Design review of a minibinder against sulfur acceptor protein CsdE

Target, CsdE from Gammaproteobacteria: MTELNRNAIQAQLKACTSKEATFKELVSLSKQLERLTDAEKIEENKVKGCESAVWLIERQENGVCSFKADSDAKLMRGVLMVILSLANGHSKAELQATDLAAELNEFNLSSYLTSSRTNGILGILQQIQT

Starting binder: NISKKDRDEFMDHLADAFDQPSPMDKLLSYVRSFNKKDRLKLLKSALSIFETYGGSPKSIKALRKEIKKN

Structure prediction before any mutation:
């Protein structure tokens, strides 16, 4: 079972010194994302505003949020791994108190985040905090 | 001959094409702006990346066709 480790992911991405290295790291992260079933990939779980299909599911147990996400786009799945590493294991109050967009910007993804994906990613973060 | 700046710009186009399910017109248009030698290097690099990291079959077929044209 692959554990989400925010610090390890951040260190790996920050070590990238070229866009090709970042691409390879995002693909590597994408392979670690637990995929959603077809039953979970329904319209009600779809995040609006994403060019590629993105699904997000939230569970809460004992006041702690646990998210699962998926996308048809492989590089987006890598970005979802980063987002889940930020969001999972926190209370809703903690997530609402955190500037998740600022936290995400610290992962050396700025060239990727300036693409057509920016609006969709902000939508994902907003949904996590709702 | 292919500078780091040009490789980084190439990777921007490649990353966008990689997540697409259909043929990669923008990537192919970008690489066609290079001389034949550099264009072949970039096309072979793109093909290798797509085959290694799981690019779509349609995109791989388009890359092979473009390489064969050159």
């Amino acid at each position: 079972m692959t554990e989400l480790n925010r610090n390890a992911i951040q260190a790996q991405l920050k070590a990238c010194t070229s866009k090709e290295a970042t691409f390879k790291e995002l693909v590597s992260l994408s392979k670690q994302l637990e995929r959603l079933t077809d039953a979970e990939k329904i319209e009600e779980n779809k995040v609006k505003g994403c060019e590629s299909a993105v699904w997000l599911i939230e569970r809460q147990e004992n006041g702690v949020c646990s998210f699962k996400a998926d996308s048809d786009a492989k590089l987006m799945r890598g970005v979802l791994m980063v987002i889940l590493s930020l969001a999972n294991g926190h209370s809703k109050a903690e997530l609402q108190a955190t500037d998740l967009a600022a936290e995400l910007n610290e992962f050396n993804l700025s060239s990727y985040l300036t693409s057509s994906r920016t609006n969709g990613i902000l939508g994902i973060l907003q949904q996590i905090q709702t | 001959n292919i500078s780091k700046k040009d490789r980084d710009e190439f990777m921007d186009h490649l990353a966008d094409a990689f997540d697409q399910p259909s043929p990669m017109d923008k990537l192919l248009s970008y690489v066609r702006s290079f001389n034949k030698k550099d264009r072949l290097k970039l096309l072979k690099s793109a093909l290798s990346i797509f085959e290694t990291y799981g690019g779509s079959p349609k995109s791989i077929k388009a890359l092979r066709k473009e390489i064969k044209k050159n």

All structures and changes in binding described here are predictions, not measurements.

1. Asp8Glu/Gln20Tyr/Ile49Met is predicted to strengthen binding over the starting design. On binder helix 1, the longer Glu8 adds a hydrogen bond to the backbone of target Lys19. In the following loop, Tyr20 lays its ring against target Ser52 and Ala73, where glutamine had no lasting partner. Met49, on helix 3, keeps isoleucine's contact with target Phe23 and also reaches Glu20. Any of these swaps may contribute. This candidate becomes the template, the best design so far, on which further swaps are made.

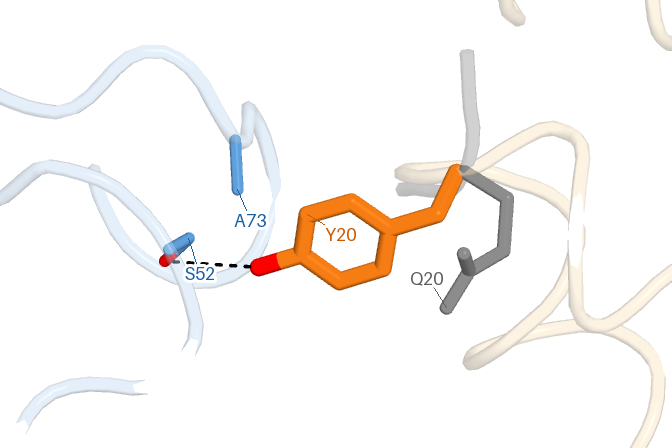
Gln20Tyr beside target Ser52 and Ala73, with the old side chain gray, the new one orange and target residues blue. Throughout, dashed lines are the polar contacts of just the one model drawn; the description keeps to bonds found in a majority of the models.

2. With Asp12His/Leu14Pro/Phe18Tyr, the modelled interaction gets much weaker. In the template, Asp12 forms a salt bridge with target Lys19, Leu14 touches target Phe23, and Phe18 sits among target Phe23, Val27, Lys74 and Leu75. The candidate cannot be placed reliably, so the cause is uncertain. A lost charge, a proline within helix 1 and a hydroxyl in a largely nonpolar patch are all plausible.

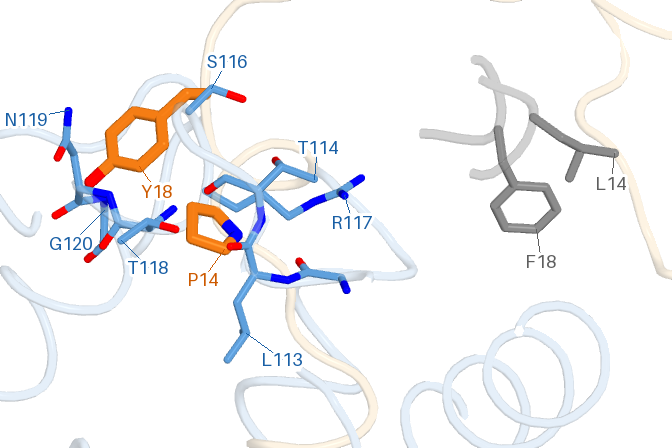
Phe18Tyr and Leu14Pro overlaid on the template's pose, with target residues including Tyr112, Ser116 and Arg117.

3. Glu8Arg/Met11Leu is expected to be a far weaker binder, and no dependable bound structure emerges. The template's Glu8 and Met11 both lie against target Lys19, with the methionine extending across target Glu20 and Phe23. Arginine may repel the lysine, while branched leucine may lack methionine's reach.

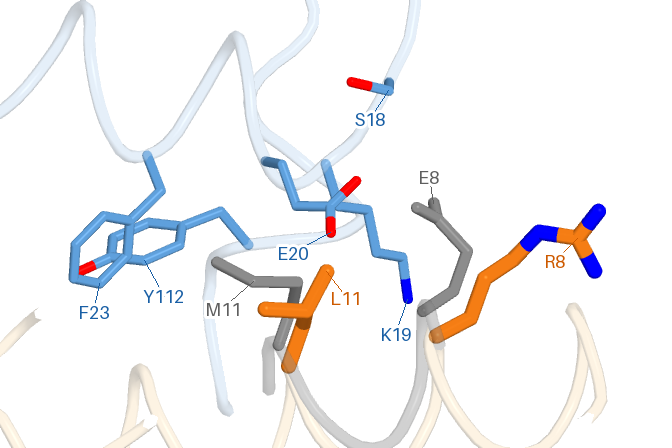
Met11Leu and Glu8Arg with target Lys19, Glu20 and Phe23.

4. Arg7Lys/Tyr20Asn/Gly54Trp is predicted to destabilize the complex greatly. Binder Lys7 does not keep arginine's salt bridge to target Glu20, and Asn20 gives up the packing on target Ser52 and Ala73. Trp54, replacing a loop glycine that only grazed target Lys74, bonds to that residue through its own backbone. This apparently cannot offset the losses, which extend to binder Asp19's contacts with target Leu75 and Arg117, and binder Tyr53's with target Phe23.

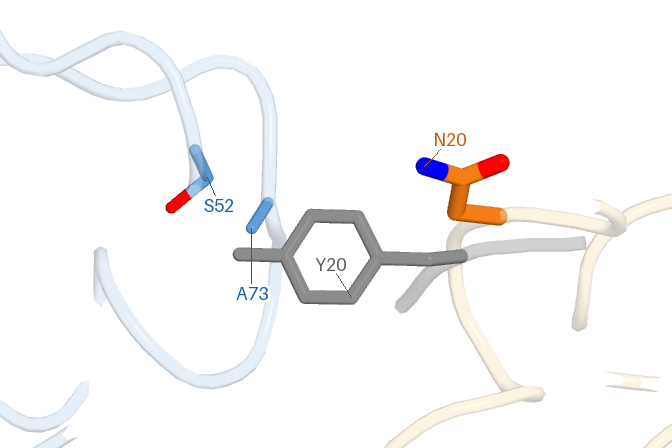
Tyr20Asn beside target Ser52 and Ala73.

5. Pro21Glu/Leu40Lys is predicted to stabilize the complex and becomes the template. Neither position, on binder helices 2 and 3 respectively, holds a contact with the target before or after, and binder Phe18 even loses its packing on target Val27. The contacts do not explain the gain, although the added charges might suit the binder's own surface.

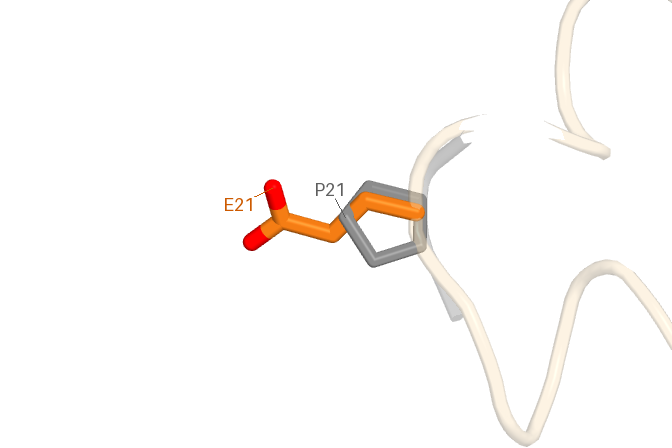
Pro21Glu, with no target residue near enough to show.

6. Met11Trp/Asp19Met/Tyr53Asp is predicted to weaken binding severely, leaving no trustworthy pose. The template's Asp19 hydrogen-bonds to the backbone of target Lys74, Leu75 and Met76 and pairs with target Arg117, a role methionine cannot fill. Binder Tyr53 covers target Phe23, Lys24 and Val27, where a small acid probably fits poorly. Tryptophan may also crowd the space Met11 occupied.

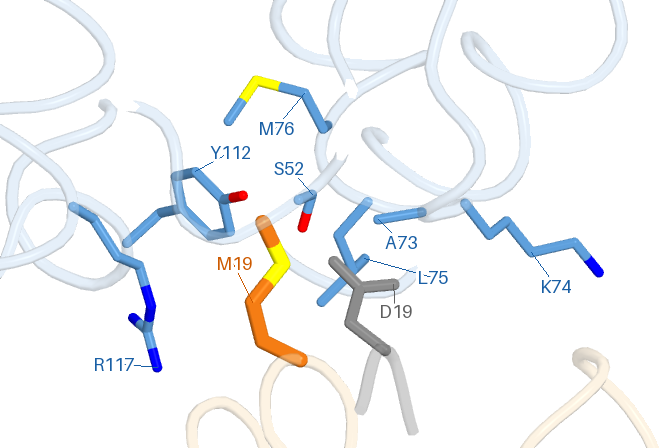
Asp19Met with target Lys74, Leu75, Met76 and Arg117.

7. Glu8Asp/Tyr20His/Met49Leu leaves the modelled interaction essentially unchanged, so the template stays. Binder Asp8 loses the backbone bond to target Lys19. His20 touches only target Ser52, whereas this template's tyrosine also reaches Ala73 and Arg117. Leu49 keeps target Glu20 and Phe23 but loses Lys24. New contacts, from binder Phe18 to target Val27 and binder Asp19 to target Tyr112, may compensate. Each swap also preserves a general character: acid, ring or nonpolar chain.

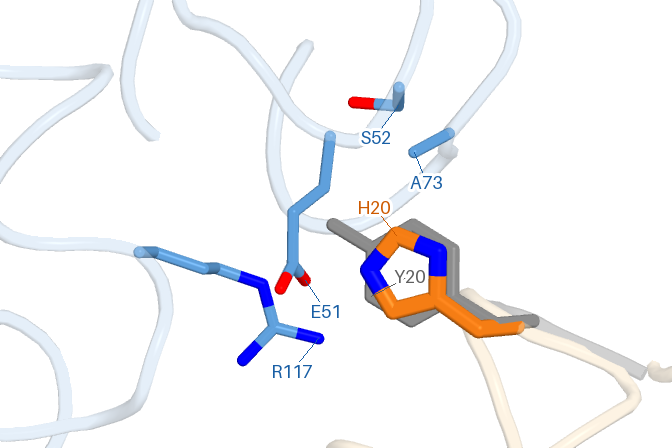
Tyr20His with target Glu51, Ser52, Ala73 and Arg117.

8. The candidate carrying Glu8Lys/Met11Gln/Leu14Phe is expected to be a much weaker binder. Its position on the target is unresolved, so only the old contacts offer clues. Lysine replaces an acid beside target Lys19, glutamine puts an amide where binder Met11 met target Phe23, and phenylalanine may be too bulky for Leu14's place against that same ring.

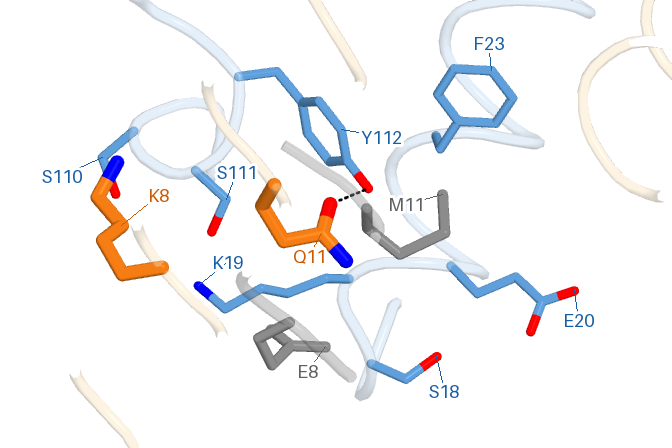
Met11Gln and Glu8Lys with target Lys19, Glu20, Phe23 and Tyr112.

9. Met11Gln/Asp19Glu is predicted to destabilize the complex sharply. Binder Gln11 still touches target Lys19 and Glu20 but no longer Phe23. Binder Glu19 retains the backbone bonds to target Lys74, Leu75 and Met76, yet trades the Arg117 salt bridge for a hydrogen bond to target Tyr112, which binder Ala15 stops touching. Those backbone bonds therefore seem insufficient alone. The acid's length, methionine's packing or both may matter.

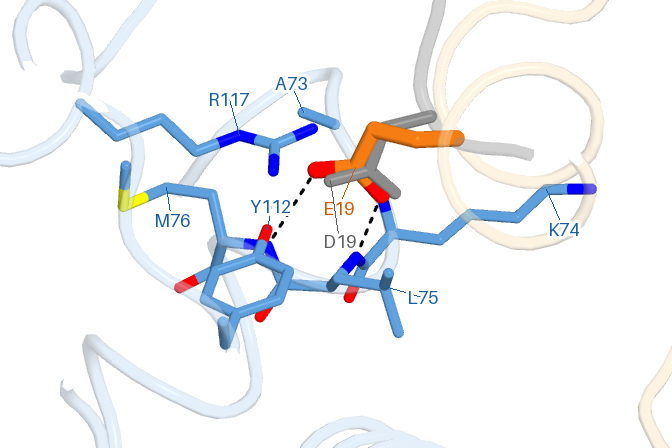
Asp19Glu among target Lys74, Leu75, Met76, Tyr112 and Arg117.

10. With Asp16Glu/Met49Gln, the modelled interaction gets weaker. Either acid at position 16 of binder helix 1 forms a salt bridge with target Arg117. Gln49, however, only brushes target Glu20 and Phe23, where methionine rested against both and Lys24. Losing this nonpolar packing is the likelier cause, though the swaps are not tested separately.

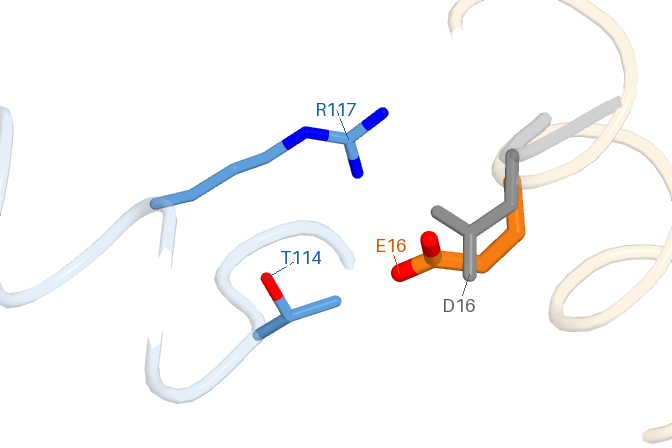
Asp16Glu beside target Thr114 and Arg117.

11. Asp12Pro/Asp16Pro is predicted to weaken binding. The binder loses its salt bridges from these positions to target Lys19 and Arg117. Pro12 rests against target Lys19 and Ser111, while Pro16 merely skims target Ser111, Tyr112 and Thr114. Binder Glu8 and Phe18 gain contacts, but Tyr53 leaves target Phe23. Lost charge pairing and proline strain in helix 1 could both contribute.

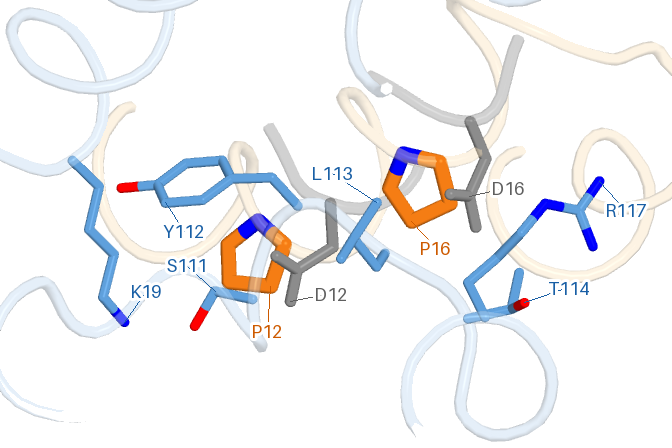
Asp12Pro and Asp16Pro with target Lys19, Ser111, Tyr112 and Arg117.

12. His13Tyr/Pro23Ala/Asn70Gln is expected to be a stronger binder and is carried forward as the template. These positions, in helix 1, helix 2 and the binder's tail, make no persistent target contact in either form. New hydrogen bonds appear elsewhere, from binder Asp16 to target Ser115 and Ser116 and from binder Ser22 to target Glu51. Removing the proline beside Ser22 may let that region settle differently, but no swap can be credited individually.

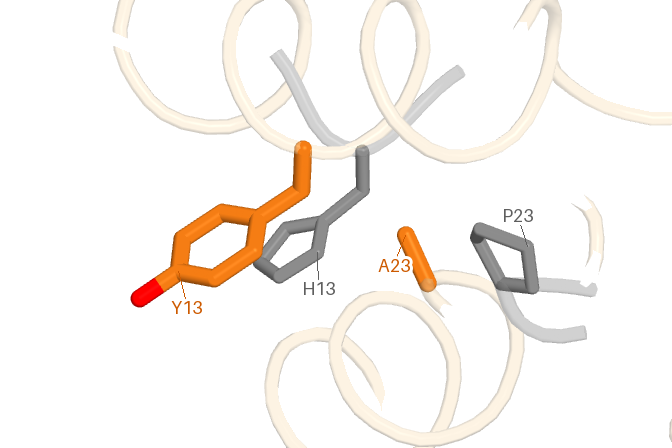
His13Tyr and Pro23Ala, with no target residue near enough to show.

13. Glu8Asp/Tyr20Gln/Glu21Pro is predicted to destabilize the complex. All three swaps restore starting residues. The template's Tyr20 now spans target Glu51, Ser52, Ala73, Ser116 and Arg117, of which glutamine keeps only Glu51. Asp8 loses the backbone bond to target Lys19, and position 21 still has no regular partner. Binder Arg7 regains its salt bridge to target Glu20, but hydrogen bonds to target Glu51, Ser115 and Arg117 disappear. Since candidate 7 tolerates Asp8, suspicion falls more on the other swaps.

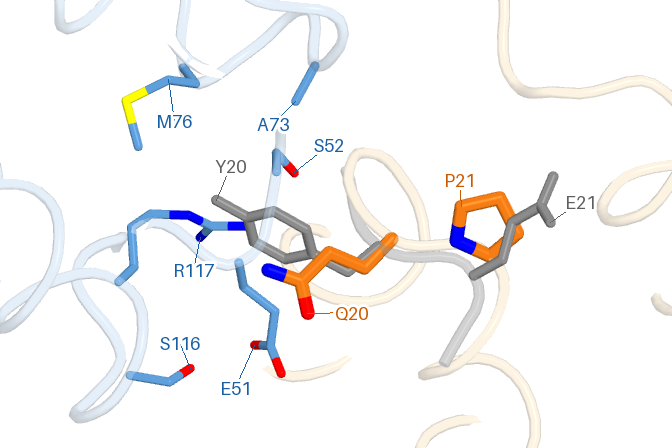
Tyr20Gln and Glu21Pro with target Glu51, Ser52, Ala73, Ser116 and Arg117.

14. Under Leu14Val/Asp19Ala, the modelled interaction gets far weaker. The binder's shorter Val14 no longer holds target Phe23. Ala19 has no carboxylate for the target backbone at Lys74, Leu75 and Met76, and only grazes Ala73 and Arg117. Binder Asp16 also loses its bonds to target Ser115 and Ser116. Shortening both side chains appears to loosen the nonpolar and polar parts of the interface together.

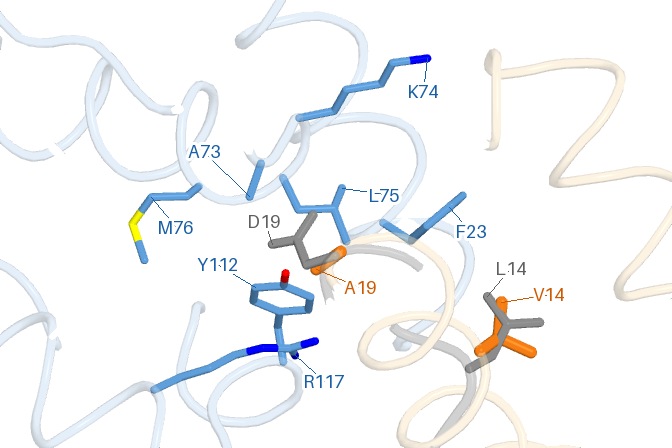
Asp19Ala and Leu14Val with target Phe23, Lys74, Leu75, Met76 and Arg117.

15. Phe18Leu/Asp19Tyr/Tyr53Ile is predicted to weaken binding drastically, and no convincing bound arrangement is found. The template's Phe18 and Tyr53 both contact target Phe23 and Lys74, a surface that smaller aliphatic chains may cover poorly. Tyrosine at binder position 19 also puts a large neutral ring where a compact acid engaged the target's backbone and Arg117.

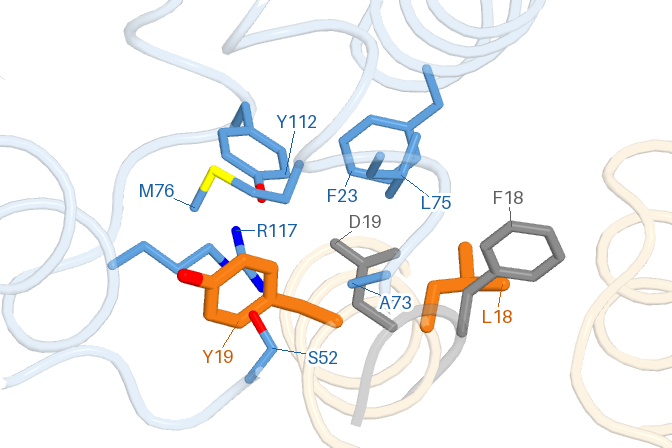
Asp19Tyr and Phe18Leu with target Phe23, Leu75, Met76 and Arg117.

16. Met11Ala/Asp19Arg is expected to be a far weaker binder, with no reliable placement on the target. Alanine is probably too short to replace methionine across target Lys19, Glu20 and Phe23. Arginine reverses the charge at binder position 19, which should suit neither target Arg117 nor the backbone NH groups that aspartate engaged.

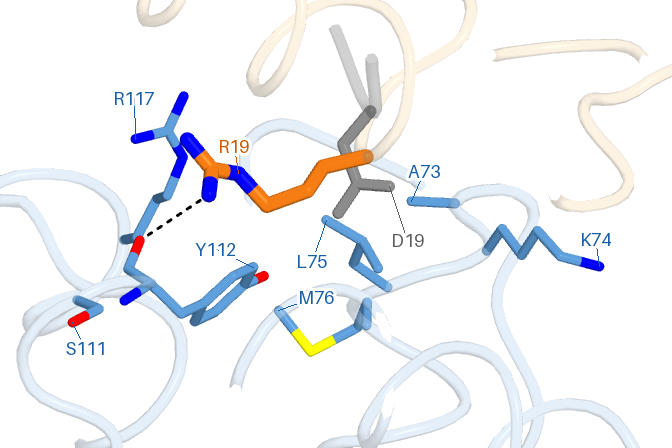
Asp19Arg with target Lys74, Leu75, Met76, Tyr112 and Arg117.

17. Met11Leu/Ala15Leu/Tyr20Ser is predicted to destabilize the complex greatly. Of methionine's partners, Leu11 keeps only target Lys19, and Ser20 retains none of tyrosine's. On binder helix 1, Leu15 meets target Phe23 and Leu75 where alanine met Tyr112. Meanwhile, binder Glu8 and Asp12 loosen their hold on target Lys19, and Leu14 leaves target Phe23, suggesting that the helix shifts.

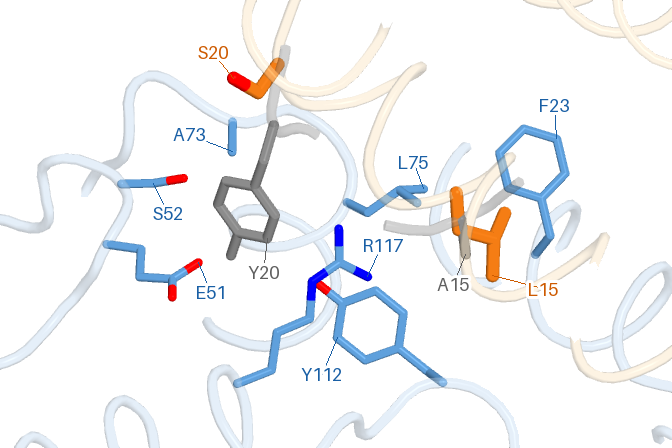
Ala15Leu and Tyr20Ser with target Phe23, Ser52, Leu75, Tyr112 and Arg117.

Candidate 12 is the best design overall, combining Asp8Glu/Gln20Tyr/Ile49Met, Pro21Glu/Leu40Lys and His13Tyr/Pro23Ala/Asn70Gln. Its interface is modelled with confidence, and it is expected to be a much stronger binder than the starting design.

Final binder: NISKKDREEFMDYLADAFDYESAMDKLLSYVRSFNKKDRKKLLKSALSMFETYGGSPKSIKALRKEIKKQ

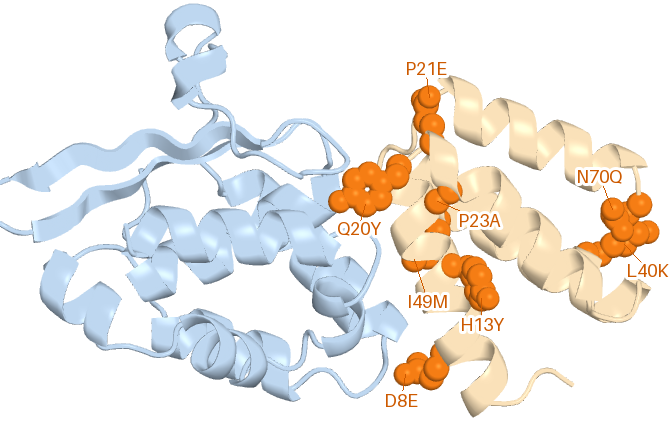
The whole final complex, with the target pale blue, the binder pale orange and side chains that differ from the start as orange spheres.

The predictions favor a short acid at binder position 19. Aspartate there appears to cap the target helix beginning at Lys74 while pairing with target Arg117. They also favor a nonpolar cluster around target Phe23, built from the binder's long, flexible Met11, aliphatic Leu14, aromatic Phe18 and Tyr53, and methionine or perhaps leucine at 49. Every candidate altering position 11, 14, 18, 19 or 53 is predicted to bind far more weakly, though each carries more than one swap.

Around this core, the models prefer acids at binder positions 8 and 12 for target Lys19, and at 16 for target Arg117. They also favor a small residue at 15 and a ring at 20, with tyrosine reaching furthest across the target's loops. Swaps away from the interface, including those removing prolines from helix 2, accompany predicted gains. The changes to avoid, on these predictions, are positive charge at binder positions 8 and 19, prolines in helix 1, small polar residues at 20, and shortened or polar replacements around target Phe23.